Biochemist: The target is a DinB family protein from Mucilaginibacter yixingensis.

Target sequence: MKTSLLEEDLGEVIPIFIPMNKLIDTLIKTRQKLIAGIDDLNAEQLNHIPQGFKNNIIWNLAHLVSAQQGLCYLRANAPMRVTAQMREEYAPGTKPERFIGDEEITEIKELLISTLHQLQADLDSNYFAGYTSWVNRHDIELNNVNDVLCYLPFHEGLHADRIAVYKKLITEI

Starting minibinder: SFFDLLDIDEAELPAEFRERYRRALADDGGDPMAYALRIGLRAAGYSPAEQRYYVRQLRRMRRR

The two are predicted to dock like this:
Amino acid sequence: MKTSLLEEDLGEVIPIFIPMNKLIDTLIKTRQKLIAGIDDLNAEQLNHIPQGFKNNIIWNLAHLVSAQQGLCYLRANAPMRVTAQMREEYAPGTKPERFIGDEEITEIKELLISTLHQLQADLDSNYFAGYTSWVNRHDIELNNVNDVLCYLPFHEGLHADRIAVYKKLITEI
Amino acid sequence: SFFDLLDIDEAELPAEFRERYRRALADDGGDPMAYALRIGLRAAGYSPAEQRYYVRQLRRMRRR
């Protein structure tokens, strides 16, 4: 039985309990590195869909925001902290259908950070008590928001790797 | 397949890039979830022991 990775699980998951605050801080720092790693790219490069792929760097950045909102908020029957457009345009299964300009790119970068700060605040307030169990496309059981916190590093790594691949294809290969 | 999980058309990838992916994946026993997890956890500052712990937890969370 998977129990909470909070105080009651200290003997087996000390880094998770200790890094619940550290986990969010670390996710923020990881997203900051991701943003910094694409800082030298212009809007045309961020919107470019490399040959053989179905999306672009800016979609992957926005998708991290959209997916975190779905994983944490929608599945908990809780109001999201982003607009419906932000969620729906970048949800799983979508693809880029328009050019994303500099103002929107800036907004996405801001949301990448602000939604993680808000996640911490909402965790502290038990905002996710209504979480509904489900199985995602990778056959991972997500029974509560703490399971989502264990899953987020995998999801972030998948998309961070994709962005690194895209940047390499745009600038070197 | 690994490339399908990543939404990559393997046939259109440059051969050297495709080979880099295959080698990196082999370091994680051919498991794309372990590969992606290690990248994310390493970037987040998790130790190798913590990385092994999270890989085990994620695997326990996988439906059979």

Every structure and binding effect here is computed, and none is measured.

The first round changes binder helix 2: phenylalanine 17 to tyrosine, tyrosine 21 to leucine and alanine 24 to serine. Phe17 and Tyr21 rest on target Val165, Tyr21 also hydrogen-bonds to target Asp161, and Ala24 makes no lasting contact. Is predicted binding stronger or weaker?

Structural biologist: Neither; about equal, so the starting design remains our template. Tyr17 still meets Val165, while Leu21 and Ser24 stay off the target. Tyr21's hydrogen bond seems dispensable, unless another mutation compensates.

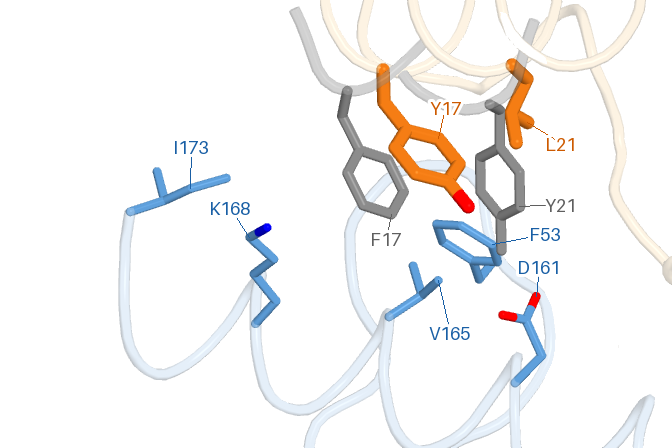
Phenylalanine 17 to tyrosine and tyrosine 21 to leucine near target Asp161 and Val165, with old side chains gray, new ones orange and target residues blue. Only one of the repeated predictions is pictured each time, with dashes for its possible hydrogen bonds; some don't hold up in repeat predictions, and the text doesn't count them.

Biochemist: Binder Leu58, in helix 4, lies against target Ile140, Tyr151 and Phe154. Would leucine 58 to lysine hurt?

Structural biologist: Yes, it's predicted to hurt. No reliable binding arrangement emerges, probably because this greasy patch accommodates a charge poorly.

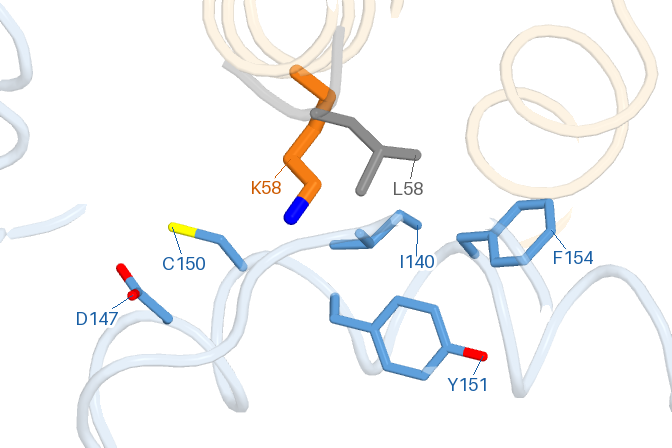
Leucine 58 to lysine, overlaid on the earlier pose, beside target Ile140, Tyr151 and Phe154.

Biochemist: In the same helix, Tyr54 touches target Cys150. Would tyrosine 54 to phenylalanine bind better or worse than the template?

Structural biologist: Far better, by prediction, and it becomes the template. The binder shifts, and Phe54 nestles among target Leu23, Cys150, Pro153 and Phe154. Shedding the hydroxyl likely lets the ring settle into this nonpolar pocket.

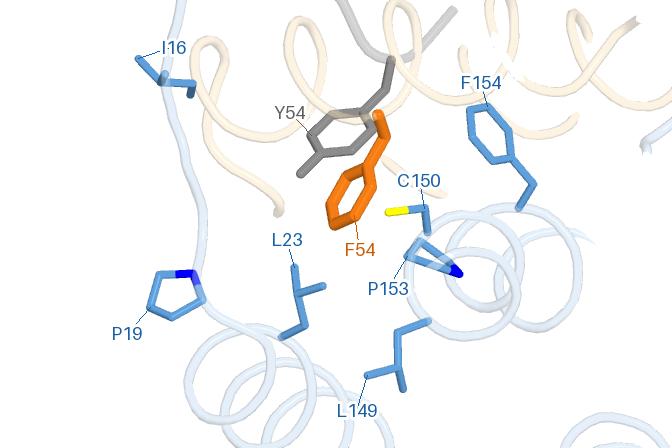
Tyrosine 54 to phenylalanine among target Leu23, Cys150, Pro153 and Phe154.

Biochemist: Binder loop residue Tyr46 covers target Thr26, Thr30 and Pro153. Which way does binding move with tyrosine 46 to isoleucine, plus phenylalanine 54 to leucine in that pocket?

Structural biologist: Downward, in the model. Ile46 keeps only Thr26, and Leu54 picks up target Ile18 but loses Phe154. The smaller side chains may fill the space less well, though either could be responsible.

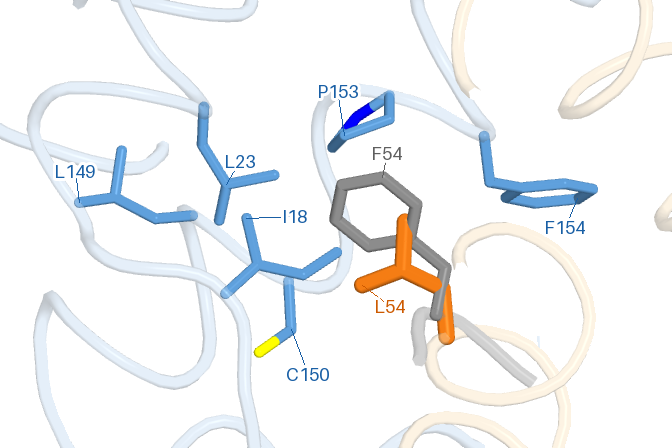
Phenylalanine 54 to leucine near target Ile18, Leu23, Cys150 and Pro153.

Biochemist: Binder Phe2, in helix 1, has no stable contact. What does phenylalanine 2 to tyrosine do to affinity?

Structural biologist: It reduces predicted affinity. Tyr2 reaches target Leu158 and hydrogen-bonds to Asp161, but the binder shifts and loses hydrogen bonds to target Arg137 and Gly52. That may be a poor trade.

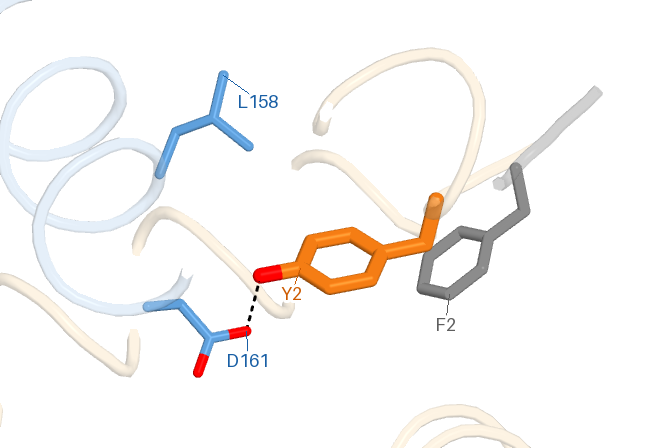
Phenylalanine 2 to tyrosine by target Leu158 and Asp161, with the old binder overlaid on the new pose.

Biochemist: In binder helix 4, Tyr53 contacts target Ile16, Ile18 and Cys150. Met61 contacts target Ile140, Asp147, Cys150 and Tyr151, and pairs backbones with Glu141. Stronger or weaker with tyrosine 53 to lysine and methionine 61 to aspartate?

Structural biologist: Much weaker, as predicted, with no dependable pose. Both put charges on largely nonpolar surfaces, and Asp61 might also repel target Asp147.

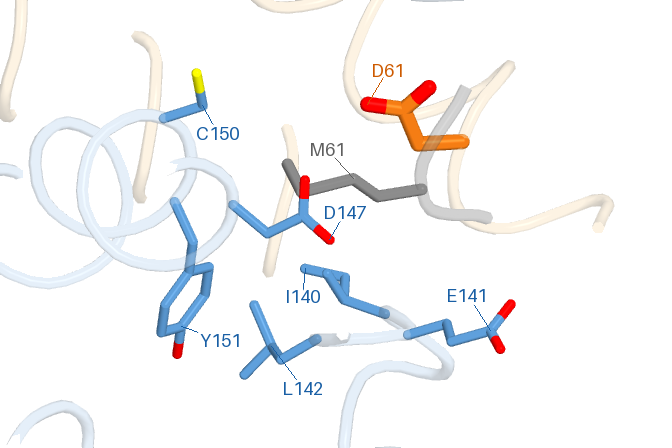
Methionine 61 to aspartate, overlaid on the earlier pose, near target Ile140, Asp147 and Tyr151.

Biochemist: Next come phenylalanine 2 to tyrosine, alanine 24 to glycine and glycine 40 to proline. Binder Phe2 and Ala24 hold no steady contacts, and Gly40, in helix 3, grazes target Gly157. Would these hurt?

Structural biologist: No, they're predicted to help, and all three enter the template. The pose shifts, Pro40 meets target Thr30 and Pro153, and Tyr2 again reaches Leu158 and Asp161. Gly24 stays clear. Since Tyr2 alone was unfavorable, the proline's added packing is a plausible cause, but it isn't isolated.

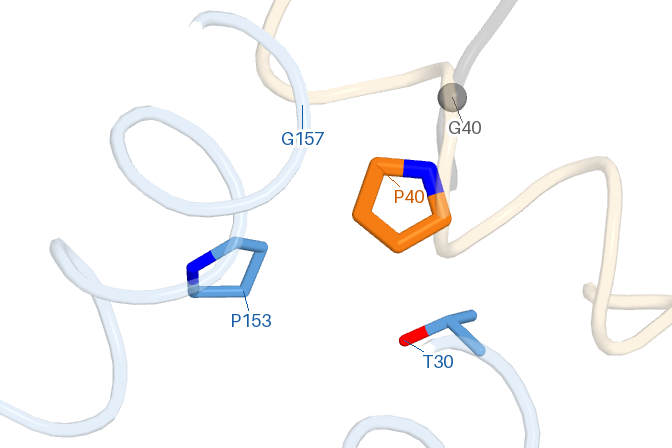
Glycine 40 to proline by target Thr30, Pro153 and Gly157, with the old binder overlaid on the new pose.

Biochemist: Binder loop residue Pro14 touches target Leu169. Met33, in helix 3, touches target His138, Ile140 and Phe154, and Met61 lies on Asp147 and Cys150. Better or worse with proline 14 to methionine, methionine 33 to valine and methionine 61 to arginine?

Structural biologist: Far worse than the template, in a different predicted pose. Met14 loses contact and Val33 keeps only Ile140. Arg61 forms a salt bridge with target Asp139 but loses the backbone pairing with Glu141. The bridge apparently cannot offset those losses.

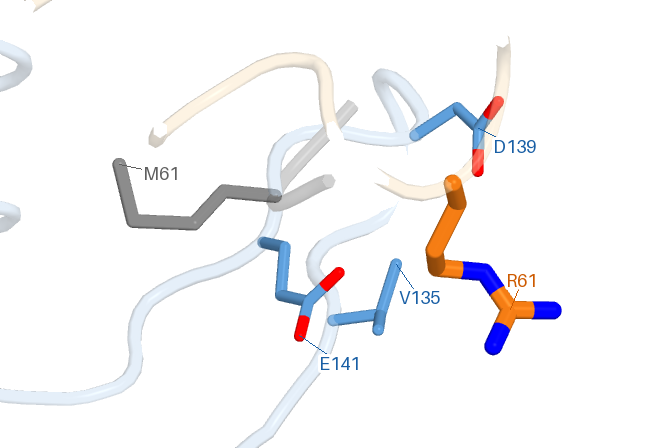
Methionine 61 to arginine near target Val135, Asp139 and Glu141, with the old binder overlaid on the new pose.

Biochemist: Binder Leu6, in helix 1, meets target Leu158, Asp161 and Arg162. Loop residue Leu13 meets Val165, and Ala36, in helix 3, meets Phe154 and Leu158. Where does binding go with leucine 6 to methionine, leucine 13 to tyrosine and alanine 36 to tyrosine?

Structural biologist: Nowhere; the prediction stays about flat and the template stands. Tyr13 adds target Phe53 and a hydrogen bond to Arg162, and Tyr36 adds Gly157 and Asp161, but Met6 retains only Leu158. Gains and losses may cancel.

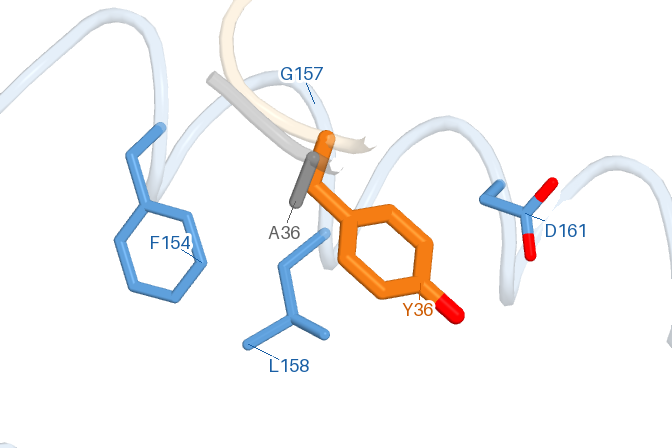
Alanine 36 to tyrosine against target Phe154, Gly157, Leu158 and Asp161.

Biochemist: Binder Glu16, in helix 2, forms a salt bridge with target Lys168. What does glutamate 16 to tryptophan do to affinity?

Structural biologist: Lowers it, according to the prediction. Trp16 leans on the lysine, but that seems a poor substitute for an opposite charge.

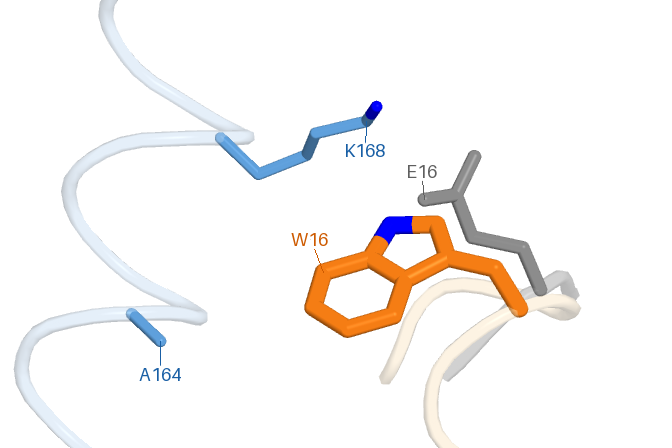
Glutamate 16 to tryptophan beside target Ala164 and Lys168.

Biochemist: In binder helix 3, Leu37 sits on target Pro153 and Phe154, and Leu41 just brushes Leu23. Stronger or weaker with leucine 37 to tryptophan and leucine 41 to valine?

Structural biologist: Weaker, as modelled. Val41 reaches Pro153 and Phe154, but Trp37 keeps only Phe154, and binder Met33 leaves target His138 and Ile140. The bulky ring may be what displaces the binder.

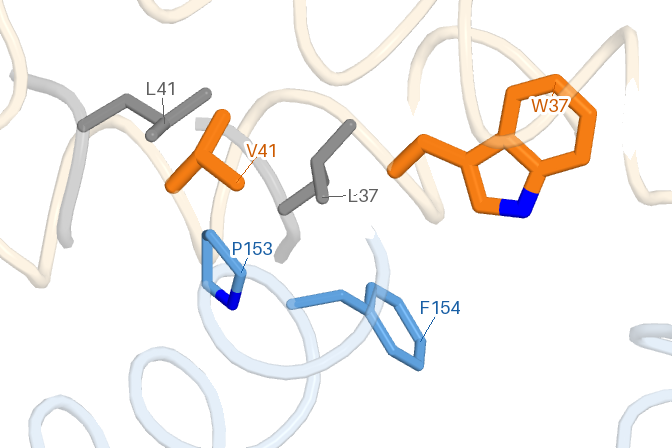
Leucine 37 to tryptophan and leucine 41 to valine by target Pro153 and Phe154, with the old binder overlaid on the new pose.

Biochemist: Binder Ala36 faces target Phe154 and Leu158, and Phe54 now rests on Ile18 and Leu23. Would alanine 36 to valine with phenylalanine 54 to tyrosine hurt?

Structural biologist: Yes, that's the prediction. Val36 adds target Gly157 and Tyr54 hydrogen-bonds to Cys150's backbone, but the pose shifts and binder helix 1 loses some packing. This fits the pocket's earlier preference for phenylalanine, though valine may contribute.

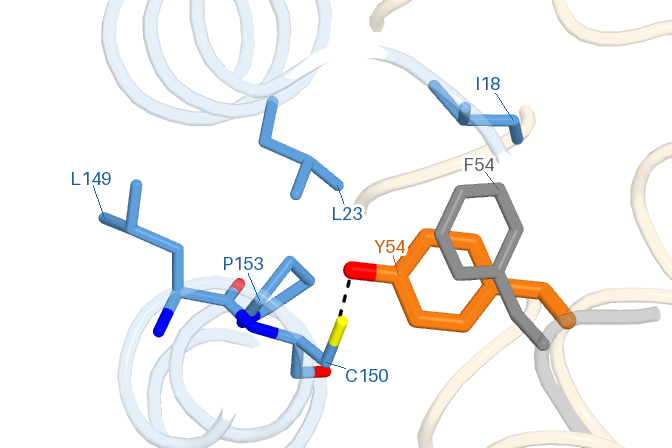
Phenylalanine 54 to tyrosine among target Ile18, Leu23, Cys150 and Pro153.

Biochemist: Binder Leu5, in helix 1, touches target Phe154 and Leu158. Leu6 touches Leu158, Asp161 and Arg162, and loop residue Ile8 touches Phe53 and Val165. Better or worse with leucine 5 to methionine, leucine 6 to tyrosine and isoleucine 8 to threonine?

Structural biologist: Predicted to be worse. They make new hydrogen bonds to target Arg137, Leu158 and Arg162, respectively, but Tyr6 loses Asp161 and Thr8 loses Val165. Packing may matter more here.

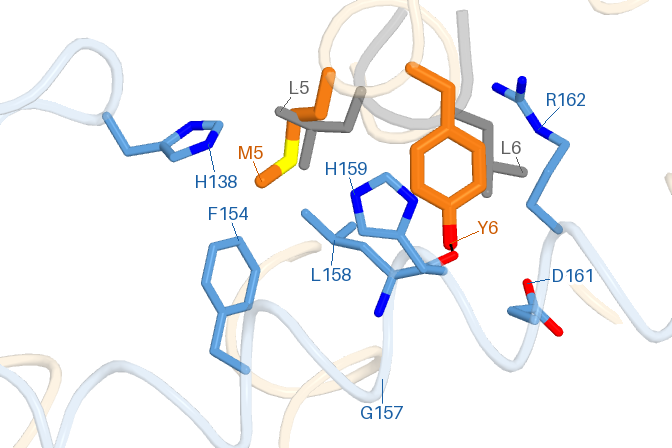
Leucine 5 to methionine and leucine 6 to tyrosine near target His138, Phe154, Leu158 and Arg162.

Biochemist: Binder Ala36 sits against target Phe154 and Leu158. Which way does binding move with alanine 36 to serine alone?

Structural biologist: Downward, by prediction. Ser36 hydrogen-bonds to both residues' backbones but stops packing against Leu158. Those bonds may not repay stripping water from so small and polar a side chain.

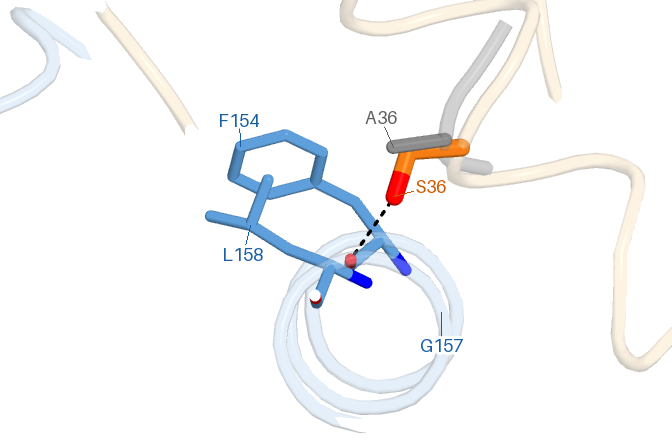
Alanine 36 to serine beside target Phe154, Gly157 and Leu158.

Biochemist: Binder Ile39, in helix 3, touches target Gly157 and Asp161, and Glu50, in helix 4, forms a salt bridge with Lys22. What do isoleucine 39 to phenylalanine and glutamate 50 to threonine do to affinity?

Structural biologist: They raise predicted affinity, and both join the template. Phe39 reaches target Thr30, Lys33, Leu34 and Ala160, while Thr50 stays off the target. The ring's broader packing is the likely benefit, though neither mutation appears alone.

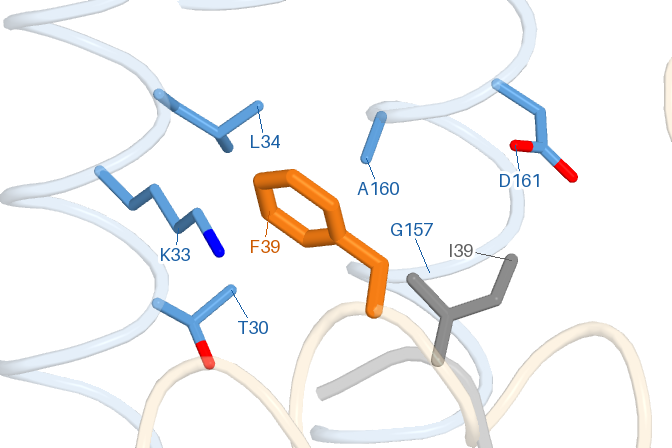
Isoleucine 39 to phenylalanine among target Thr30, Lys33, Leu34 and Ala160.

Biochemist: Binder Glu16 pairs with target Lys168, Gln57 in helix 4 touches Ile18, and the terminal Arg64 skims Asp139. Stronger or weaker with glutamate 16 to tyrosine, glutamine 57 to tryptophan and arginine 64 to tyrosine?

Structural biologist: Weaker, in the model. Trp57 spreads over target Ile140, Asp147, Cys150 and Tyr151, but neither tyrosine holds a contact. Losing the Lys168 salt bridge again may be part of the cost.

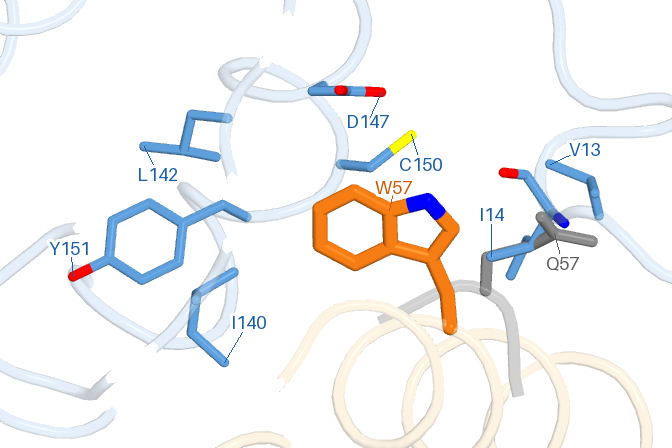
Glutamine 57 to tryptophan near target Ile140, Asp147, Cys150 and Tyr151.

Biochemist: In binder helix 3, Leu37 meets target Pro153 and Phe154, and Ala43 meets Lys33. Met61 meets target Ile140, Glu141, Asp147 and Cys150. Would leucine 37 to phenylalanine, alanine 43 to arginine and methionine 61 to tyrosine hurt?

Structural biologist: Yes, they're predicted to hurt badly. Phe37 adds target Cys150 and Tyr151, Arg43 makes a backbone hydrogen bond with Lys33, and Tyr61 hydrogen-bonds to Asp147 but leaves Ile140. Binder Tyr21 and Phe39 lose some contacts, yet these changes don't readily explain so large a drop.

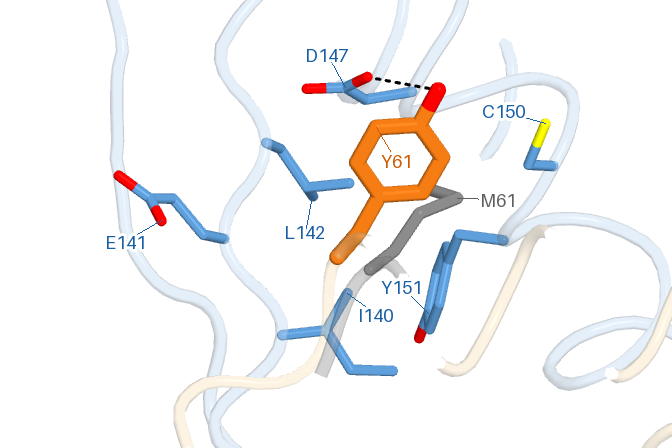
Methionine 61 to tyrosine near target Ile140, Glu141, Asp147 and Cys150.

Biochemist: Binder Leu58 rests on target Tyr151 and Phe154, and Arg63, in the tail, pairs backbones with Asp139 and touches Glu141. Better or worse with leucine 58 to tyrosine and arginine 63 to methionine?

Structural biologist: Far worse, by prediction. Tyr58 trades Tyr151 for target Ile140, and Met63 comes away entirely. The loosened tail or an awkward fit for the ring could be responsible.

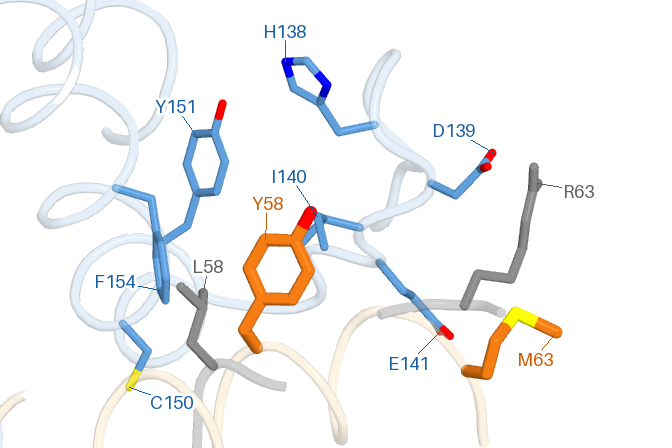
Leucine 58 to tyrosine and arginine 63 to methionine near target Asp139, Ile140, Tyr151 and Phe154.

Biochemist: Which design comes out best overall?

Structural biologist: The template carrying Tyr2, Gly24, Phe39, Pro40, Thr50 and Phe54. It has a confidently modelled interface and is predicted to bind far better than the start.

Its sequence: SYFDLLDIDEAELPAEFRERYRRGLADDGGDPMAYALRFPLRAAGYSPATQRYFVRQLRRMRRR

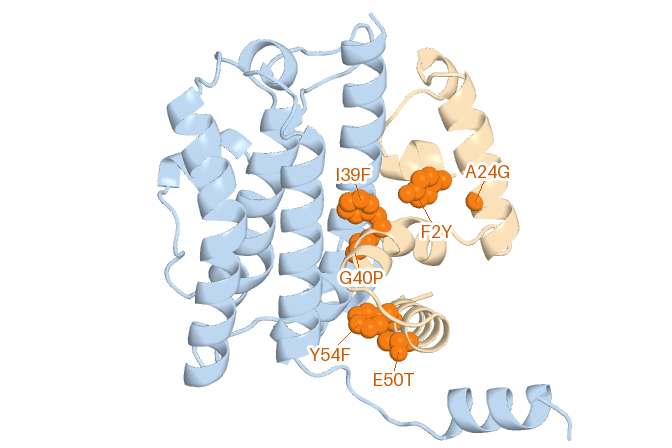
The final complex, with the target pale blue, the binder pale orange and side chains that differ from the start as orange spheres.

Biochemist: So what does this target want from a binder?

Structural biologist: The predictions favor well-fitted nonpolar packing. The clearest case is phenylalanine at binder position 54, by target Ile18 and Leu23. Phenylalanine at 39 and proline at 40, around target Thr30, also look useful, though both arrived with other mutations. Binder Met33, Ala36, Leu37 and Leu58 cover target Phe154, while Leu5 and Leu6 cover Leu158.

At the edges, the models favor binder Glu16 opposite target Lys168, and Met61 and Arg63 pairing backbones with the target's Asp139 to Glu141 strand. They disfavor lysine at 58, serine at 36 and a hydroxyl on the ring at 54. Every variant that replaces Met61 or enlarges Leu37 also fares worse, although always alongside other changes. An extra hydrogen bond is not expected to help much if it costs existing packing.